# Tuning an antibody Fv against a fungal Kre9/Knh1-like domain

The target was a yeast cell wall synthesis Kre9/Knh1-like N-terminal domain-containing protein from Agaricales. The site combined strands bearing acidic and small hydrophobic side chains with loops rich in serine, glycine and asparagine.

Target sequence: MFNKIALVAAVLSPLVHALTLNTPASAVATEPLLVTWSTTPGDQPFSLELANSGSGEQIALANNVNPADESITVTLPNVSGGGFTLEAVNFGDNADVFATSAPFSISAPPS

Starting Fv, heavy and light variable domains: VH: EVQLQQSGAELVKAGASVKLSCPASGLDITKKNMHWVKQRPEQGLEWIGRIYAKNGYTKFDPKFQGKATITADTSSNTAYLQLSSLTSEDTAVYYCARLRPISSQYWGQGTTLTVSS VL: DIQMTQSSSSFSVSLGDRVTITCKATEDIEGFLAWYQQKPGSAPRLLISGASNLQTGVPSRFSGSGSGKDYTLSITSLQTEDVATYYCQQYKELPYTFGGGTKLEIK

Co-folded model of the target and the binder:
């Protein structure tokens, strides 16, 4: 898995500040999902999004996430299938997504 | 510099159709959704729908199903809104936008559509 | 669909006033609420997202708060450039929906 944070570390910066979103092992539509990450001092509050580059879905999951908490539980929307990612997005800047999970699948809800 | 340079004002007869354009520069319309928003002079803002130009997938507010068609031309980096069977209720300003409320937003300047009887 | 209601369509205000604009959703929108400023002849400008997160370049006299179904936009020490119409918008689910707007007018 490659992300912008891993690439910066390869450039041998003396300090690396990186938030890393963990990829969920199991996700079920409409059910709670525990999202976890690692962070460093100085990481800023962010919004957590669910994205799918194949379908164009982009759904806000949580606002004002404190990176020091290193976890949050969110309720997943009613979407299912493969190719979903979690994204951390900052507020108030023209900044891009600054952390992205690996792709994962969301199972359809139990009938 | 990002610009959504919408097409100019339109005057169209009731019953006809119109196609409004939103050429973009400084952003790639295939990367995130492009949205259309309607605003009547004394009304609020109404979200019409969006397109994911990478695959042409659209979603609409049910109120605009059958009224609005949203398309995109990736070679010209342009989104389009087509309105059919025009009535006086379609007289409005129409905005195209990149509506990501948790990061940077970009709005066109709006296209005024006037529907005459 | 989630409907958004702004209870006042206009306020008469004076320079230096503290102004509070309210917005109510028909369902819990979990803080997925944006505030926009619009001046005549211009597109809306995003002021606040996530109910309380001030966008870059927006003066600190603007603030947002609220949770669940009830949200507020506050302007402390109103300036002449703040005379505009203000809209709330939910983005918890499609279709996105806006409040009817609140126009500030100098008295």
């Amino acid at each position: 898995m490659f992300n912008k944070i891993a690439l910066v570390a390869a450039v041998l910066s003396p300090l690396v500040h990186a938030l890393t979103l963990n990829t969920p092992a199991s996700a079920v539509a409409t059910e709670p999902l525990l999202v976890t990450w690692s962070t460093t001092p100085g990481d800023q509050p962010f919004s957590l999004e669910l994205a799918n580059s194949g379908s164009g879905e982009q759904i806000a999951l949580a606002n004002n996430v404190n990176p020091a908490d290193e976890s949050i539980t969110v309720t997943l929307p009613n979407v299912s299938g493969g190719g979903f990612t979690l994204e951390a997005v900052n507020f108030g800047d023209n900044a891009d997504v600054f952390a992205t999970s690996a792709p994962f699948s969301i199972s359809a809800p139990p009938s | 510099e990002v610009q959504l340079q919408q097409s100019g004002a339109e005057l169209v007869k009731a019953g006809a159709s119109v196609k409004l354009s939103c050429p973009a520069s400084g952003l790639d319309i295939t990367k995130k959704n492009m949205h259309w928003v309607k605003q009547r002079p004394e009304q609020g803002l109404e979200w019409i729908g969006r397109i994911y130009a990478k695959n042409g997938y659209t979603k609409f507010d049910p109120k605009f199903q059958g009224k609005a068609t949203i398309t995109a031309d990736t070679s010209s980096n342009t989104a389009y809104l087509q309105l059919s069977s025009l009535t006086s209720e379609d007289t409005a300003v129409y905005y195209c936008a990149r509506l990501r409320p948790i990061s940077s937003q970009y709005w066109g300047q709006g296209t005024t559509l006037t529907v005459s009887s | 669909d989630i409907q958004m209601t702004q209870s006042s369509s206009s306020f008469s205000v004076s320079l230096g006033d503290r102004v509070t604009i309210t917005c109510k959703a028909t369902e819990d929108i979990e803080g997925f609420l944006a505030w926009y400023q619009q001046k005549p002849g211009s597109a809306p400008r995003l002021l606040i997202s996530g109910a309380s997160n001030l966008q870059t370049g927006v003066p600190s006299r603007f603030s947002g708060s609220g949770s669940g179904k009830d949200y507020t936009l506050s302007i402390t020490s109103l300036q002449t450039e703040d005379v505009a119409t203000y809209y709330c918008q939910q983005y918890k689910e499609l279709p996105y929906t806006f409040g009817g707007g609140t126009k500030l007018e100098i008295k």

All structures were computed, and every binding verdict is a prediction from a modeled interface, not a measurement. Numbering runs sequentially along each chain rather than following an antibody scheme. Each design was built on, and compared with, the best so far: the incumbent.

## Heavy p.Tyr52Thr

Heavy Tyr52, in CDR-H2, lay along the target's Ser53–Gly56 loop and hydrogen-bonded to the Ser53 backbone. With threonine, the design ranked lower and was dropped. No reliable pose emerged; threonine was probably too short to cover the loop as the ring had.

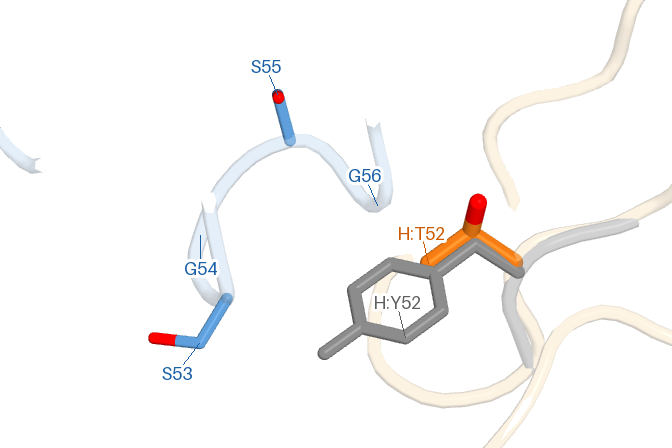
Heavy p.Tyr52Thr overlaid on the earlier pose by target Ser53–Gly56, with the old side chain gray, the new orange and target residues blue. Dashes in these pictures mark polar contacts in a single prediction; some don't hold up in repeat predictions, and the text doesn't count them.

## Light p.Gly50Leu

Light Gly50, in CDR-L2, only grazed target Asn63 and Asn64. Leucine was predicted to weaken binding, so the starting Fv stayed. The complex could not be placed with confidence, perhaps because there was little room for a side chain.

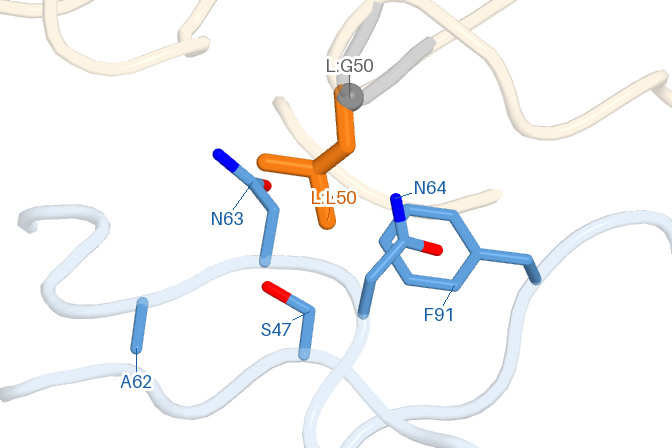
Light p.Gly50Leu overlaid on the earlier pose near target Asn63, Asn64 and Phe91.

## Heavy p.Tyr52Trp / light p.Ser49Lys

This design replaced the loop-covering heavy Tyr52 together with light Ser49, a framework residue that brushed target Phe91. It ranked higher and became the incumbent.

Tryptophan kept the backbone bond to target Ser53 and most of the loop packing. Lysine rested against target Phe91 and hydrogen-bonded to its backbone, plausibly using both its long aliphatic stem and its polar tip. The pairing left each replacement's share unresolved.

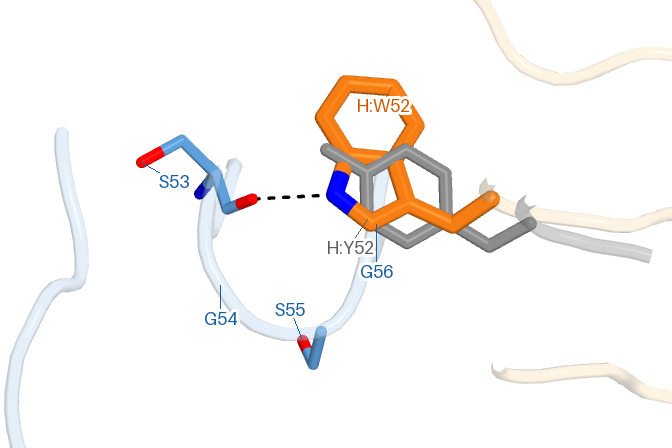
Heavy p.Tyr52Trp beside target Ser53–Gly56.

## Heavy p.Asn33Gly / p.Arg100Asp

Heavy Asn33, in CDR-H1, hydrogen-bonded to target Gln58 and the Gly56 backbone, while heavy Arg100, in CDR-H3, formed salt bridges with target Glu49 and Glu87. The pair was predicted to diminish binding sharply and was discarded. There was no dependable pose. Aspartate facing glutamates would likely be repelled, and glycine has no side chain for hydrogen bonding; either could have contributed.

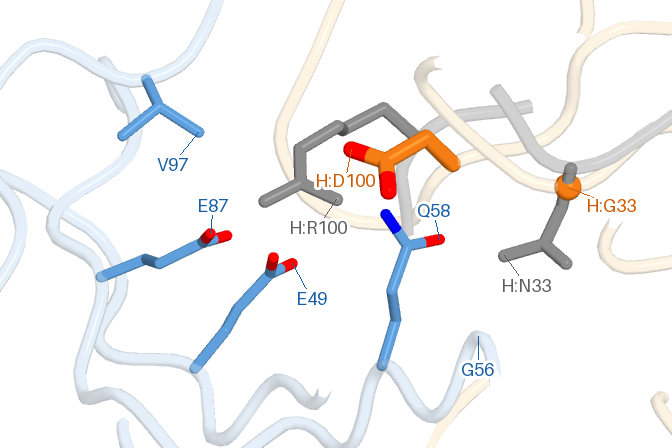
Heavy p.Asn33Gly / p.Arg100Asp overlaid on the earlier pose near target Glu49, Gly56, Gln58 and Glu87.

## Heavy p.Trp52Thr / p.Ser104Thr

Heavy Trp52 covered the target's Ser53 loop, and heavy Ser104, in CDR-H3, hydrogen-bonded to the backbone of target Asn94 and Ala95. The design ranked far lower and was not kept. Threonine at heavy 52 again coincided with an uncertain pose, making the lost ring a likely cause and leaving heavy Thr104 hard to judge.

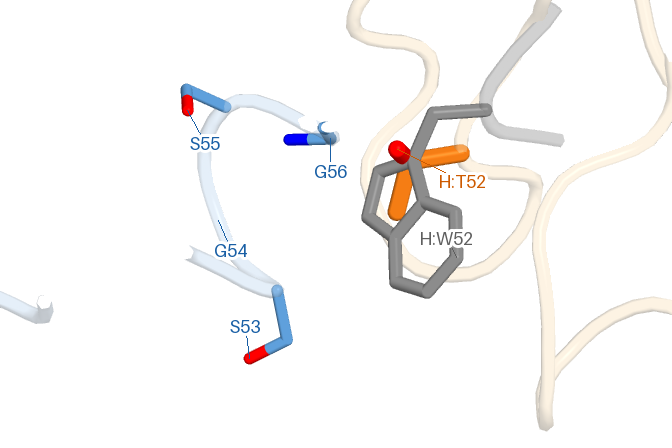
Heavy p.Trp52Thr beside target Ser53–Gly56.

## Light p.Asn53Gln

Light Asn53, in CDR-L2, leaned on target Phe91. Glutamine ranked about level, and the incumbent stood. The longer amide made the same contact, apparently adding nothing useful.

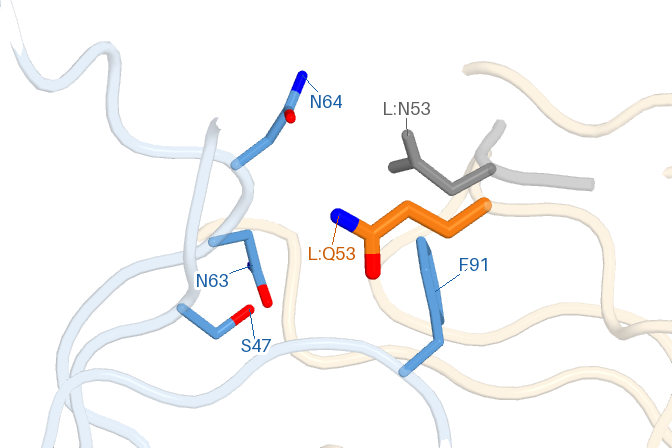
Light p.Asn53Gln near target Asn63, Asn64 and Phe91.

## Heavy p.Ser103Pro

Heavy Ser103, in CDR-H3, skimmed target Val89, Asn90, Asn94 and Ala95. Proline was predicted to boost binding greatly and was carried forward.

The proline itself merely brushed target Asn94. However, heavy Arg100 gained packing and a backbone hydrogen bond there, and heavy Pro101 met target Ile59. Proline restricts backbone rotation, so it may have held the loop in a shape that suited its neighbors.

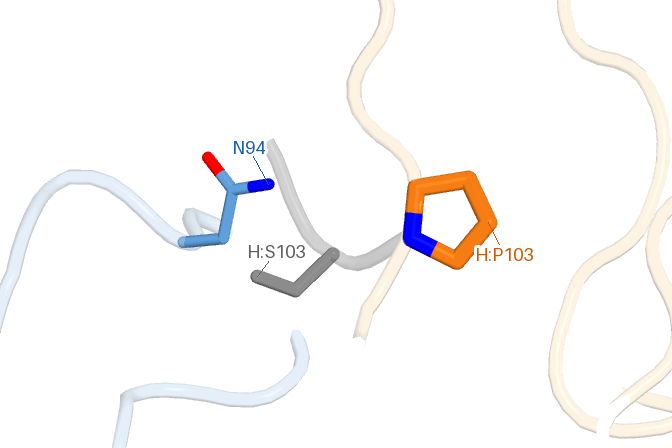
Heavy p.Ser103Pro near target Asn94, with the old binder overlaid on the new pose.

## Heavy p.Ile102Val / light p.Phe32Leu

Heavy Ile102, in CDR-H3, contacted target Ser47 and Asn94, and light Phe32, in CDR-L1, spanned target Ala60–Asn63. The design was predicted to bind much more weakly and was set aside.

Valine kept the backbone bond to target Asn94 but lost the packing. Leucine reached only target Ala60 and Ala62, and light Gly31 lost its bond to target Asn63. Either smaller side chain might have loosened the fit.

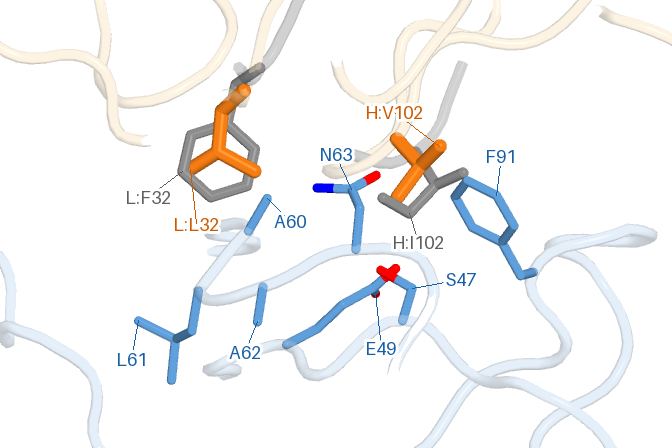
Heavy p.Ile102Val / light p.Phe32Leu near target Ser47 and Ala60–Asn63.

## Heavy p.Ile102Val

Heavy Ile102, against target Ser47 and Asn94, was now replaced alone. Predicted binding was essentially unchanged, and isoleucine stayed. Valine found alternative packing on target Phe91. That tolerance implicated light Leu32, alone or in combination, in the previous loss.

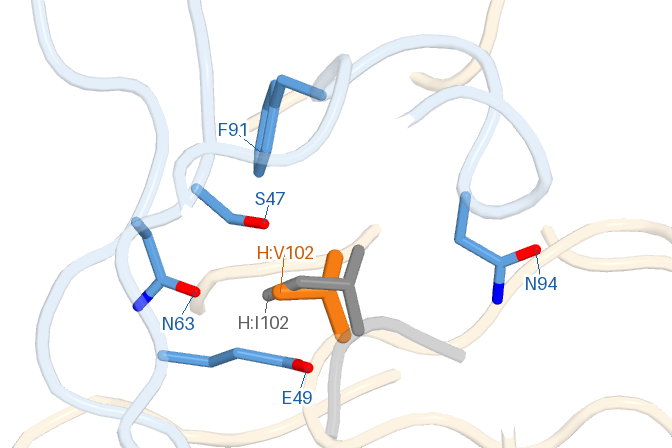
Heavy p.Ile102Val near target Ser47, Phe91 and Asn94.

## Heavy p.Lys54Arg

Heavy Lys54, in CDR-H2, had only marginal contact with target Ser53. The arginine design ranked about the same and was not adopted. Its contact was just as slight, as might be expected of a conservative swap at the rim.

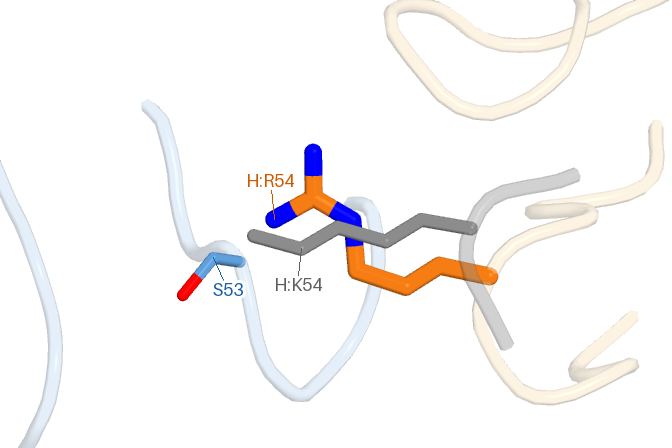
Heavy p.Lys54Arg beside target Ser53.

## Heavy p.Arg50Asn / light p.Lys49Leu

Heavy Arg50, in CDR-H2, formed a salt bridge with target Glu57 and bonded to the Ser55 and Gly56 backbone. Light Lys49 held target Phe91. This design ranked far below the incumbent, which remained.

The pose moved, asparagine found no lasting partner, and leucine still touched target Phe91 but without the hydrogen bond. Losing long, positive hydrogen-bond donors on this acidic target probably hurt, though their roles were not separated.

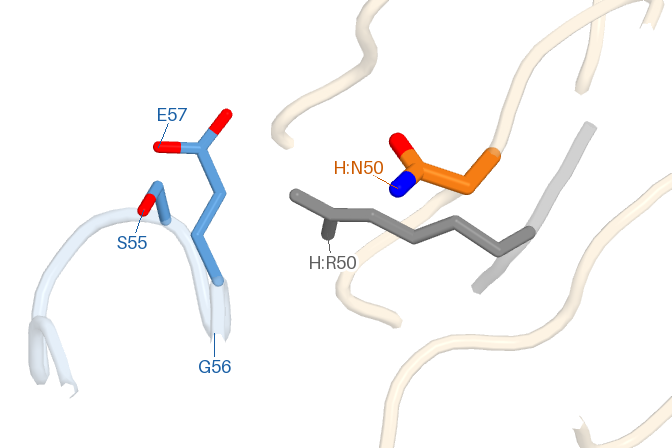
Heavy p.Arg50Asn near target Ser55, Gly56 and Glu57.

## Light p.Gly50Asn

Light Gly50 sat just within reach of target Asn63. Asparagine was predicted to diminish binding and was rejected. It packed on target Phe91 and bonded to its backbone, but the pose shifted and heavy Arg100 lost target Val89 and Asn94. Together with the leucine result, this suggested that a side chain here disturbed the wider fit.

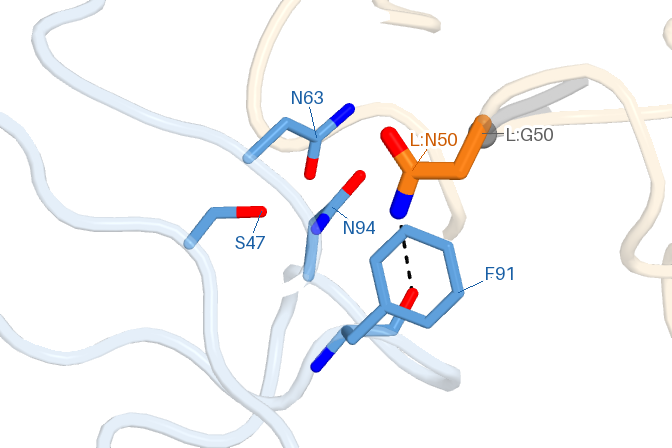
Light p.Gly50Asn near target Asn63 and Phe91, with the old binder overlaid on the new pose.

## Light p.Lys49Ser

This replacement restored the starting serine where light Lys49 packed against and hydrogen-bonded to target Phe91. The design was predicted to bind far more weakly, so lysine stayed.

Serine made no stable contact, and heavy Arg100 lost its salt bridge to target Glu87 as the CDR-H3 contacts rearranged. This isolated the value of the lysine, whose reach probably helped seat the whole Fv.

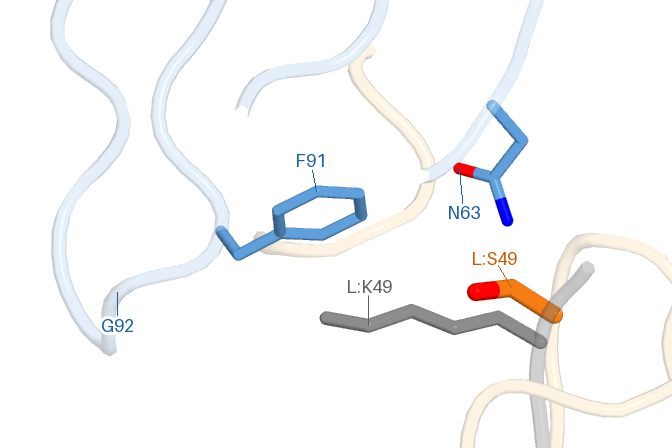
Light p.Lys49Ser near target Asn63, Phe91 and Gly92.

## Heavy p.Trp52Phe / p.Pro103Gly

Heavy Trp52 touched target Ser53 and Gly56, bonding to the Ser53 backbone, while heavy Pro103 grazed target Asn94. The pair ranked lower and went no further.

Phenylalanine covered the loop but could not donate that hydrogen bond. Glycine made only glancing contacts, and heavy Arg100 lost target Val89 and its bond to Asn94. The missing donor, a floppier CDR-H3, or both could explain the drop.

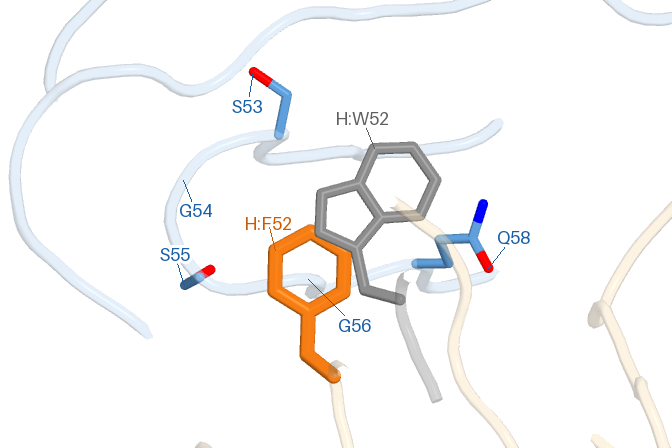
Heavy p.Trp52Phe near target Ser53–Gly56 and Gln58.

## Heavy p.Tyr57Leu / light p.Phe32Ile

Heavy Tyr57, in CDR-H2, rested on target Ser55, and light Phe32 covered target Ala60–Asn63. The replacements were predicted to weaken binding and were not retained. Leucine preserved the target Ser55 contact, whereas isoleucine reached only target Ala60. That again hinted at the value of a broad ring at light 32, without isolating it.

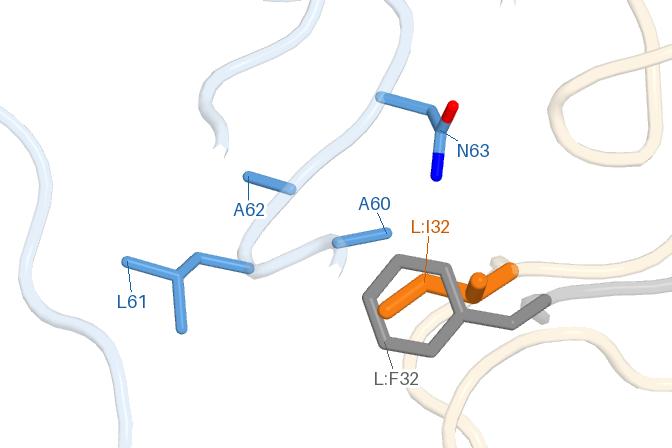
Light p.Phe32Ile beside target Ala60–Asn63.

## Heavy p.Asn33Ala / p.Tyr57Asp

Heavy Asn33 bonded to target Gly56 and Gln58, and heavy Tyr57 lay against target Ser55. The design ranked much lower, leaving the incumbent in place. Both new side chains hardly met the target. Lost hydrogen bonds and packing were plausible causes, as was added negative charge near target Glu57.

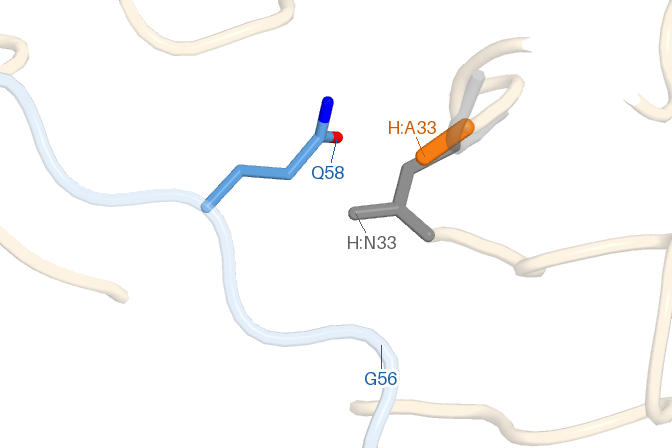
Heavy p.Asn33Ala near target Gly56 and Gln58.

## Light p.Tyr91Leu

Light Tyr91, in CDR-L3, packed on target Ala60 and hydrogen-bonded to target Asn63. With leucine, the Fv was predicted to bind more tightly and became the incumbent.

Leucine only grazed target Ala60, so its own contacts did not explain the gain. Elsewhere, light Gly50 bonded to target Asn63, light Lys49 to the target Gly92 backbone, and heavy Tyr106 to target Asn94, which heavy Arg100 released. The smaller residue may have let the surrounding loops settle differently.

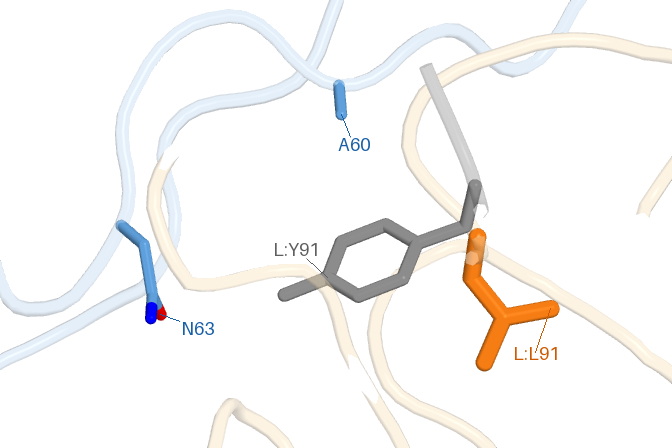
Light p.Tyr91Leu near target Ala60 and Asn63.

## The resulting Fv

The best design carried heavy p.Tyr52Trp / p.Ser103Pro and light p.Ser49Lys / p.Tyr91Leu. It ranked far higher than the start, with a confidently modeled interface.

Final sequence: VH: EVQLQQSGAELVKAGASVKLSCPASGLDITKKNMHWVKQRPEQGLEWIGRIWAKNGYTKFDPKFQGKATITADTSSNTAYLQLSSLTSEDTAVYYCARLRPIPSQYWGQGTTLTVSS VL: DIQMTQSSSSFSVSLGDRVTITCKATEDIEGFLAWYQQKPGSAPRLLIKGASNLQTGVPSRFSGSGSGKDYTLSITSLQTEDVATYYCQQLKELPYTFGGGTKLEIK

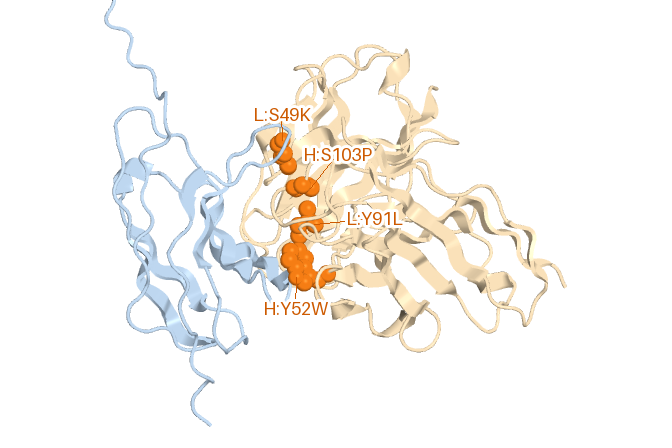
The whole final complex, target pale blue and binder pale orange, with side chains that differ from the start as orange spheres.

## What this target wants from a binder

The predictions favored long, positive side chains: heavy Arg100 against target Glu49 and Glu87, heavy Arg50 or Lys59 toward target Glu57, and above all, in a direct test, light Lys49 against target Phe91 and the adjoining backbone.

Exposed loops appeared to suit rings and hydrogen-bond donors. Heavy Trp52 supplied both at target Ser53–Gly56, supported by heavy Asn33 and Tyr57, while light Phe32 covered the target's Ala60–Asn63 stretch. Most evidence for these came from paired replacements.

Shape seemed to matter too: the predictions preferred proline at heavy 103, glycine at light 50 and leucine over tyrosine at light 91, although none packed much itself. Conservative swaps were tolerated at heavy 54, heavy 102 and light 53. The changes to avoid, on these predictions, were threonine at heavy 52, a shortened light 49, added bulk at light 50 and, less certainly, aliphatic residues at light 32 or new acids facing the target's glutamates.